Substitutions in a minibinder against ribosomal protein eS27

The target is small ribosomal subunit protein eS27 from Dictyostelium discoideum.

Target sequence: MAKERGDLLFPSIESEKRKHKLKRLVQAPNSFFMDINCHGCRTITTVFSHAQNVVICSSCSTVIAQPTGGRARITAGCRLRQKSD

Starting binder: GAQMLIKIADFIIDLGRKIPASIRREARRLKRELMRGPPSARTLIRISRRLIRLTERVIRRVRRLGERGNAKQARIARRLARDVLRDALRHQ

Co-folded model of the target and the binder:
């Protein structure tokens, strides 16, 4: 129940969520900043998870994120991780 | 530069009713200004400073609401705005 979706795009730190029940459905922040490693040129671009505009890689101009009205769709092949504090 | 500040404004706007409407309106206004064209270094400095202040207000608000995740993201937004400011001052 606890881990149903969304985790693939943003590796969850719900490791804190352990078996204790994830258990308790602790809501991660709905929106967050993340770093995207462009699959072609490997340049890292910081993106807001709910970007409202197309995000283009600064080095190779490949589209790396497209808006959807909710979470942006990240181009397949890009690696991503949530930005840490 | 300007693209990072737009992302920070989008984060603030996305918080919705968790924060006062005045903060969201200011964020929308700053985003609109940034989207009109490439800003000068002076404009980047001014908008970065305003977004730092807005994120400080956001941090206080979401902390009072007990929203630890949003507080973390607001601190990240503040750091990103500070980074843009530092870069803009270096190239002024």
């Amino acid at each position: 129940m606890a881990k149903e979706r969304g985790d693939l795009l943003f590796p969850s730190i719900e490791s804190e969520k352990r078996k204790h029940k994830l258990k308790r459905l602790v809501q991660a922040p709905n929106s967050f900043f993340m770093d995207i490693n462009c699959h072609g040129c490997r340049t890292i671009t910081t993106v807001f998870s709910h970007a409202q505009n197309v995000v283009i890689c600064s080095s190779c101009s490949t589209v790396i994120a497209q808006p959807t009205g909710g979470r942006a769709r990240i181009t397949a092949g890009c690696r991503l991780r949530q930005k840490s504090d | 530069g300007a693209q990072m500040l737009i992302k920070i404004a989008d984060f603030i706007i996305d918080l919705g009713r968790k924060i006062p409407a005045s903060i969201r309106r200011e964020a929308r206004r700053l985003k609109r200004e940034l989207m009109r064209g490439p800003p000068s270094a002076r404009t980047l400095i001014r908008i970065s400073r305003r977004l730092i202040r807005l994120t400080e207000r956001v941090i206080r608000r979401v902390r009072r609401l007990g929203e630890r995740g949003n507080a973390k993201q607001a601190r990240i937004a503040r750091r990103l705005a500070r980074d843009v400011l530092r870069d803009a001052l270096r190239h002024q």

All structures and binding effects described here are computed predictions that still need experimental testing.

1. Q: What does Asp14→His + Gly69→Arg do to the starting binder? A: It is predicted to strengthen binding, making this mutant the best design so far. In binder helix 1, Asp14 hydrogen-bonds to target Ser31 and touches Phe48, whereas histidine packs against both and adds His50. In helix 4, Gly69 only grazes target Pro29, while arginine rests on Asn30. Binder Asp10 loses contact with target Gln52. Fuller coverage of the target's loops may explain the gain, though neither substitution is isolated.

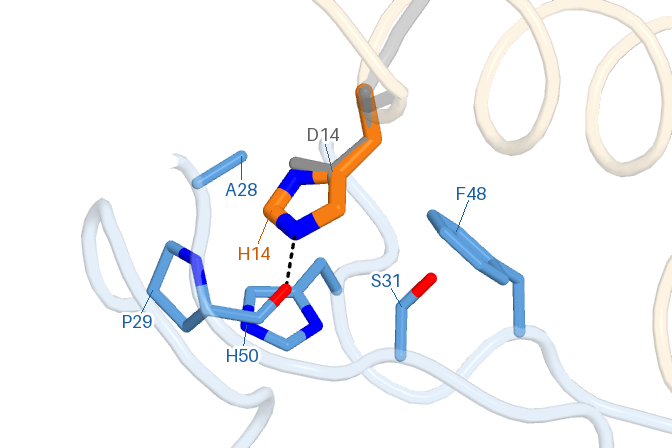
Asp14→His, with the old side chain in gray, the new one in orange, and target residues including Ser31, Phe48 and His50 in blue. Here and below, any dashes link polar atoms that lie close in one sampled model; some don't hold up in repeat predictions, and the text doesn't count them.

2. Q: How does adding Gln73→Glu + Ala88→Val compare? A: The pair is predicted to be harmless but no help, and is not kept. Like glutamine, binder Glu73 packs against target Phe32 and hydrogen-bonds to the Phe33 backbone. Binder position 88 has no lasting target contact either way.

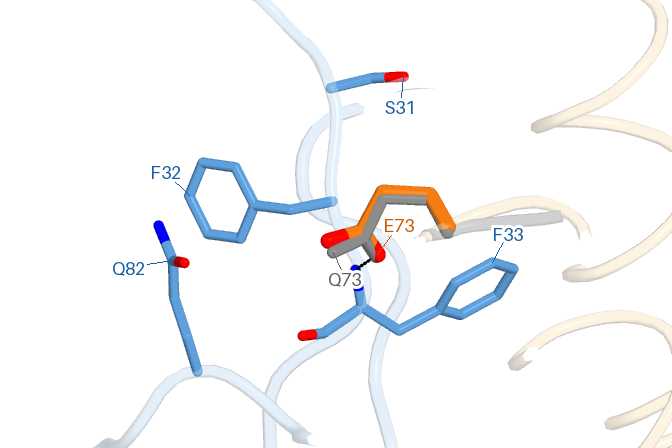
Gln73→Glu with target Ser31, Phe32, Phe33 and Gln82.

3. Q: What follows from His14→Ser + Gln73→Glu? A: This mutant is a far poorer predicted binder and is dropped. It cannot be placed reliably on the target, so its contacts are unknown. Since Glu73 is tolerated in mutant 2, suspicion falls on serine, which may be too short to replace histidine against target Ser31, Phe48 and His50.

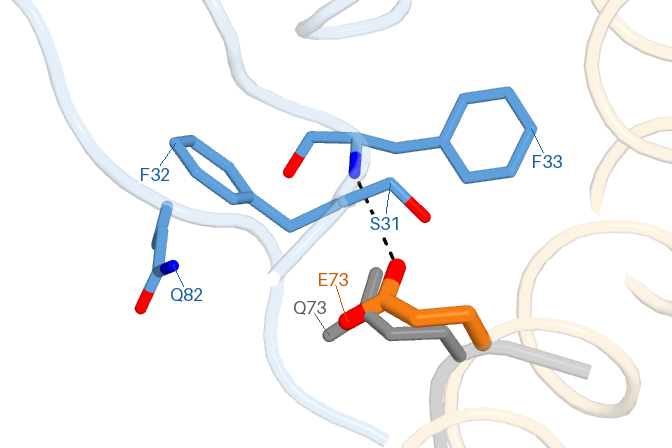
Gln73→Glu shown with target Phe32, Phe33 and Gln82.

4. Q: How does His14→Ser + Lys72→Leu fare? A: It is predicted to weaken binding sharply and is set aside. Besides removing the histidine ring, it replaces a helix 4 lysine that lies against target Ser84 and Asp85. The resulting pose is uncertain, but Ser14 is the change shared with mutant 3.

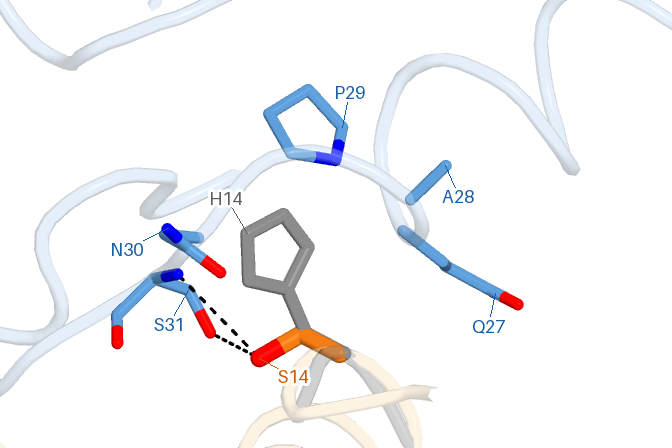
His14→Ser, with the old binder overlaid on the new pose and target Gln27 through Ser31 drawn.

5. Q: What is the effect of Lys72→Arg + Gln73→Glu? A: Predicted binding is essentially unchanged, so neither is adopted. Binder Arg72 still touches target Asp85 and trades contact with Ser84 for a hydrogen bond to the Lys83 backbone. Binder Glu73 adds a bond to target Gln82. Extra hydrogen bonds need not pay off, perhaps because they replace bonds to water.

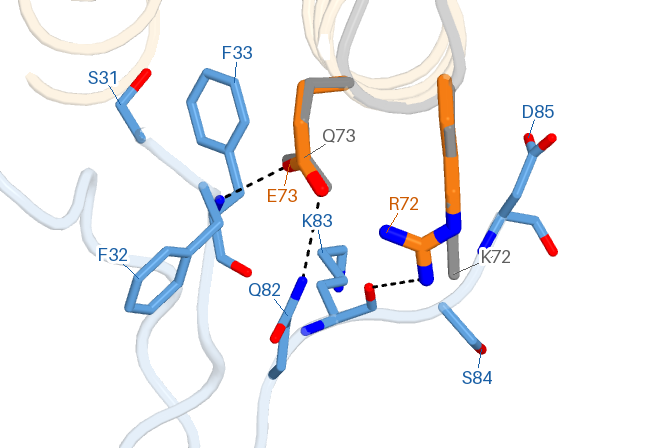
Lys72→Arg + Gln73→Glu with target Phe32, Phe33 and Gln82 through Asp85.

6. Q: What happens with His14→Ser + Arg75→Tyr? A: The combination is predicted to be very harmful and is discarded. No dependable pose emerges. Tyrosine cannot form the salt bridge that binder Arg75 makes with target Asp85, but Ser14 has now accompanied a large loss with three different partners, making it the likely common cause.

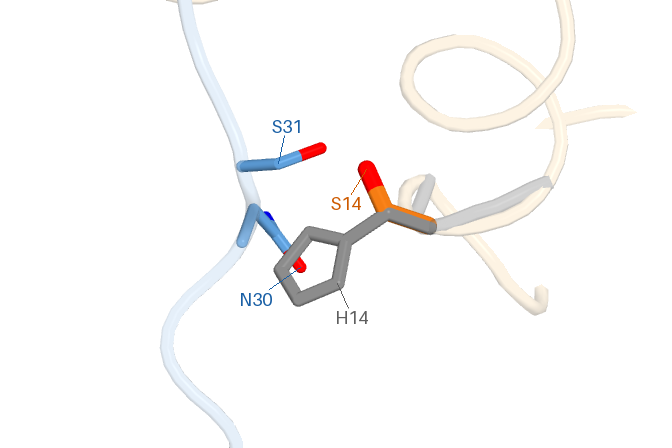
His14→Ser with target Asn30 and Ser31, the old binder superimposed on the new pose.

7. Q: Where does Asp10→Asn + Arg79→Tyr stand? A: It is predicted to diminish binding greatly and is not retained. In the best design so far, binder Asp10 touches target Phe48, and binder Arg79 hydrogen-bonds to the target's Ser84 backbone despite the nearby positive charge of Lys83. The mutant's placement is unreliable, and either substitution could be responsible.

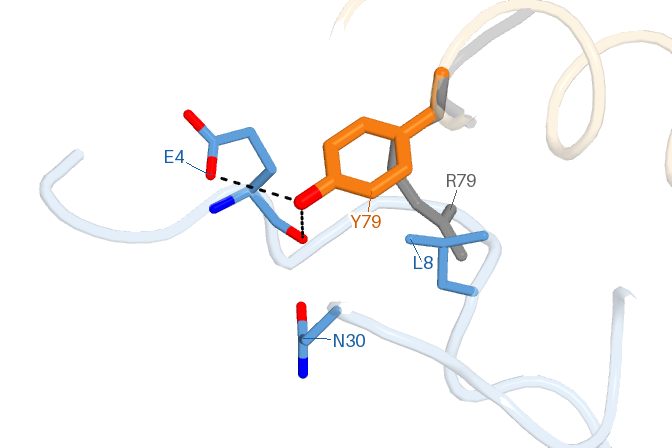
Arg79→Tyr with target Glu4, Leu8 and Asn30, the old binder overlaid on the new pose.

8. Q: What comes of Lys18→Leu + Arg50→Glu? A: The pair is predicted to boost binding, and both join the best design so far. In a binder loop, Lys18 only brushes target Gln27 and Ala28, and leucine just grazes Pro29. Position 50, in binder helix 3, makes no steady contact before or after. Elsewhere, binder Asp10 regains target Gln52, and binder Asn70 hydrogen-bonds to the target's Pro29 backbone. The substituted residues' own contacts do not explain the gain, which may be indirect.

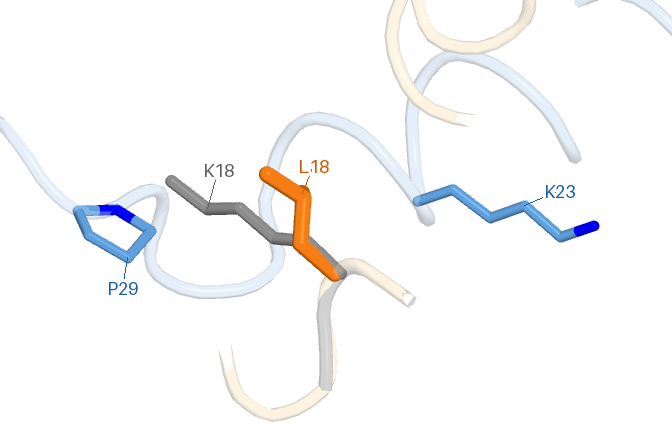
Lys18→Leu with target Lys23 and Pro29, the old binder superimposed on the new pose.

9. Q: What does Lys72→Arg + Gln73→Glu do in this background? A: It is again predicted to be neutral and is left out. Binder Arg72 keeps target Asp85 but loses Ser84, while binder Glu73 reproduces glutamine's contacts with target Phe32 and Phe33.

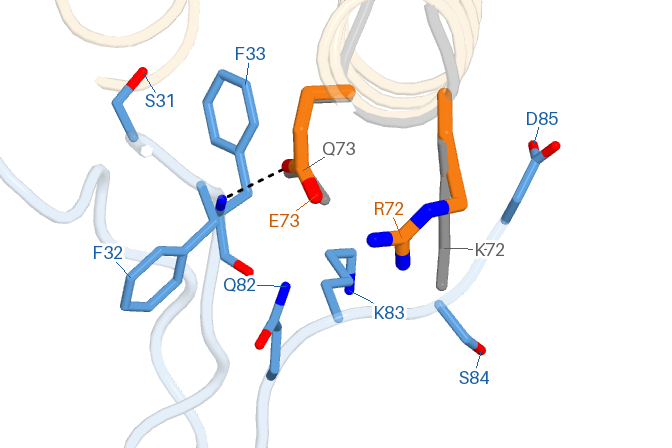
Lys72→Arg + Gln73→Glu with target Ser31 through Phe33 and Gln82 through Asp85.

10. Q: How does Phe11→Gln + Gly66→Trp compare? A: The result is a much poorer predicted binder, with no trustworthy pose, and is rejected. Phe11 in binder helix 1 packs against target strand residues Phe33 and Phe48, an aromatic surface that polar glutamine probably suits badly. Binder Gly66 has no steady target contact, but a bulky tryptophan could distort its loop, so the blame cannot be assigned.

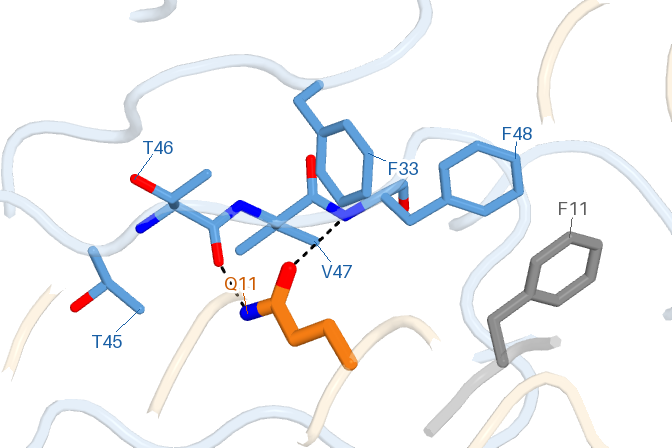
Phe11→Gln with target Phe33, Thr46 and Phe48, the old binder overlaid on the new pose.

11. Q: What about Gln73→Glu + Leu89→Arg? A: This pair is predicted to weaken binding and is not kept. Binder position 73 retains its contacts, and position 89 has no steady ones, yet the binder loses the Arg75 salt bridge to target Asp85 and the Asn70 bond to target Pro29. Given the earlier tolerance of Glu73, Arg89 may be unsettling helix 4.

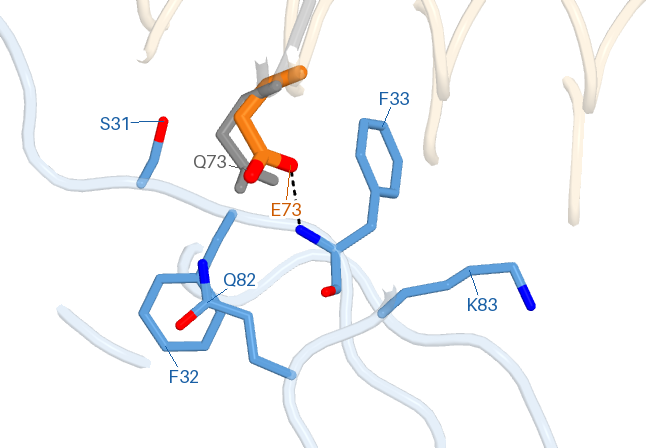
Gln73→Glu with target Phe32, Phe33, Gln82 and Lys83.

12. Q: How does Met35→Thr + Asn70→Trp affect the design? A: It is predicted to be severely harmful and is dropped. Met35 in binder helix 2 only skims target Asn53, while binder Asn70 hydrogen-bonds to the target's Pro29 backbone. Tryptophan might crowd that loop, but with two substitutions and an uncertain pose, the cause remains open.

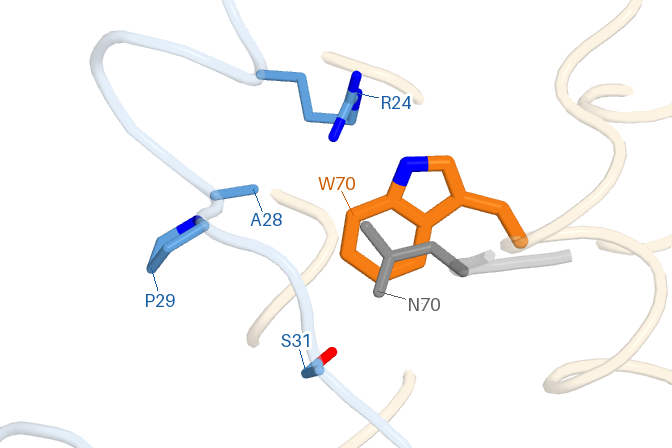
Asn70→Trp with target Arg24, Ala28, Pro29 and Ser31.

13. Q: What results from Lys7→Gln + Arg69→His? A: This mutant is a better predicted binder and becomes the best design so far. Binder Lys7 engages only target Thr46. Glutamine hydrogen-bonds to the backbones of both Thr46 and Phe48 and packs against Val47, Phe48 and Val55. Its amide can donate and accept hydrogen bonds, which plausibly suits an exposed strand backbone. Binder His69 keeps a bond to target Asn30 and exchanges packing there for a bond to the Ser31 backbone. Binder Gln3 also gains target Val55 and Ile56, and binder Met4 gains target Phe33. Either substitution may contribute.

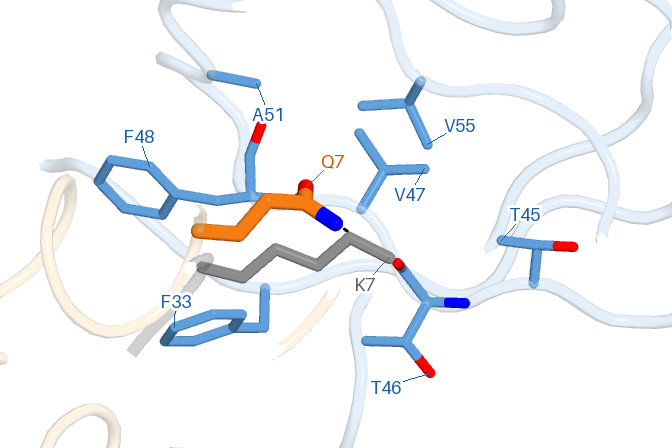
Lys7→Gln with target Thr46, Val47, Phe48 and Val55.

14. Q: How does His69→Arg + Gln73→Glu fare? A: Predicted binding stays about level, and the best design so far stands. Binder Arg69, like histidine, hydrogen-bonds to target Asn30 and the Ser31 backbone, and binder Glu73 preserves glutamine's contacts. Restoring arginine at no clear cost hints that Gln7 drives the previous gain, although Glu73 clouds the comparison.

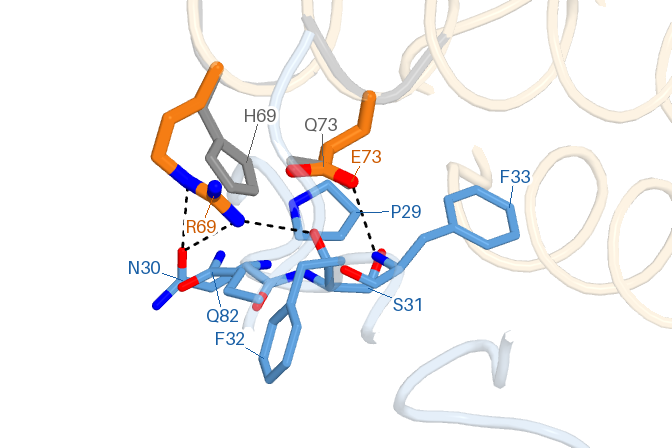
His69→Arg + Gln73→Glu with target Pro29 through Phe33 and Gln82.

15. Q: What is the effect of Asn70→Ala + Gln73→Glu? A: It is predicted to be harmless without helping, and is not adopted. The binder loses hydrogen bonds from position 70 to target Pro29 and from His69 to target Asn30. New contacts may compensate: binder Leu15 meets target Pro29, and binder Glu67 forms a salt bridge with target Lys23.

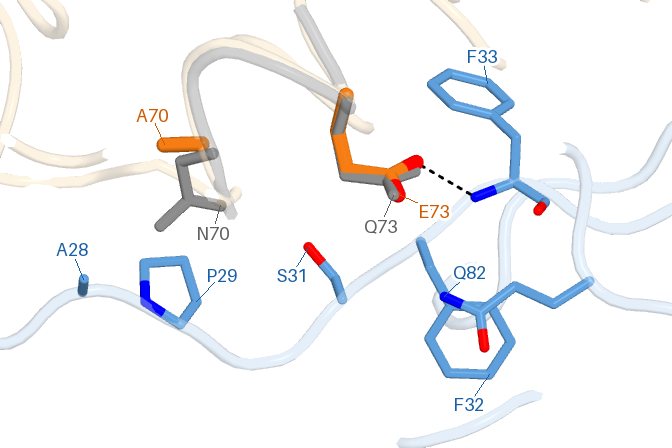
Asn70→Ala + Gln73→Glu with target Pro29, Phe32, Phe33 and Gln82.

The best design overall is mutant 13, a far better predicted binder than the start, with a confidently modelled interface. It carries Lys7→Gln + Asp14→His + Lys18→Leu + Arg50→Glu + Gly69→His.

Final binder: GAQMLIQIADFIIHLGRLIPASIRREARRLKRELMRGPPSARTLIRISRELIRLTERVIRRVRRLGERHNAKQARIARRLARDVLRDALRHQ

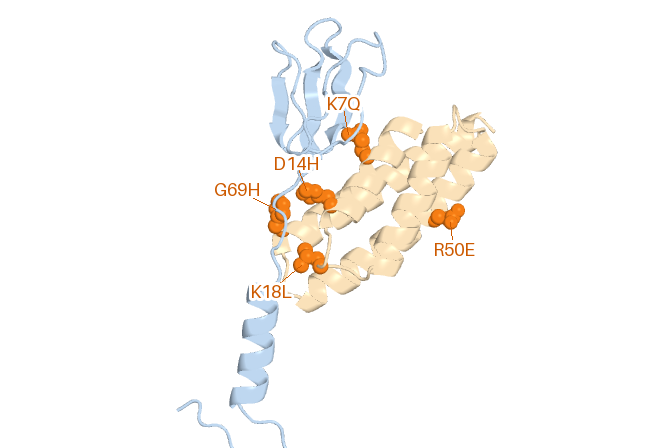
The whole final complex, with the target in pale blue, the binder in pale orange and side chains that differ from the start as orange spheres.

The predictions favor a binder that covers target Phe33 and Phe48 with nonpolar side chains from helices 1 and 4, here Met4, Phe11, Ile76, Ala77 and Leu80. Around that patch, they favor histidine at binder position 14 against target Phe48 and His50, and glutamine at position 7 to bond with the target's strand backbone. Histidine or arginine at binder position 69 suits target Asn30 and Ser31, while glutamine or glutamate at 73 suits target Phe32 and Phe33. Target Asp85 is met by binder Arg75 and by lysine or arginine at 72.

The clearest thing to avoid in the binder is serine at 14. Asn10, Gln11, Thr35, Trp66, Trp70, Tyr79 and Arg89 also warrant caution, although each is seen only within a pair predicted to weaken binding.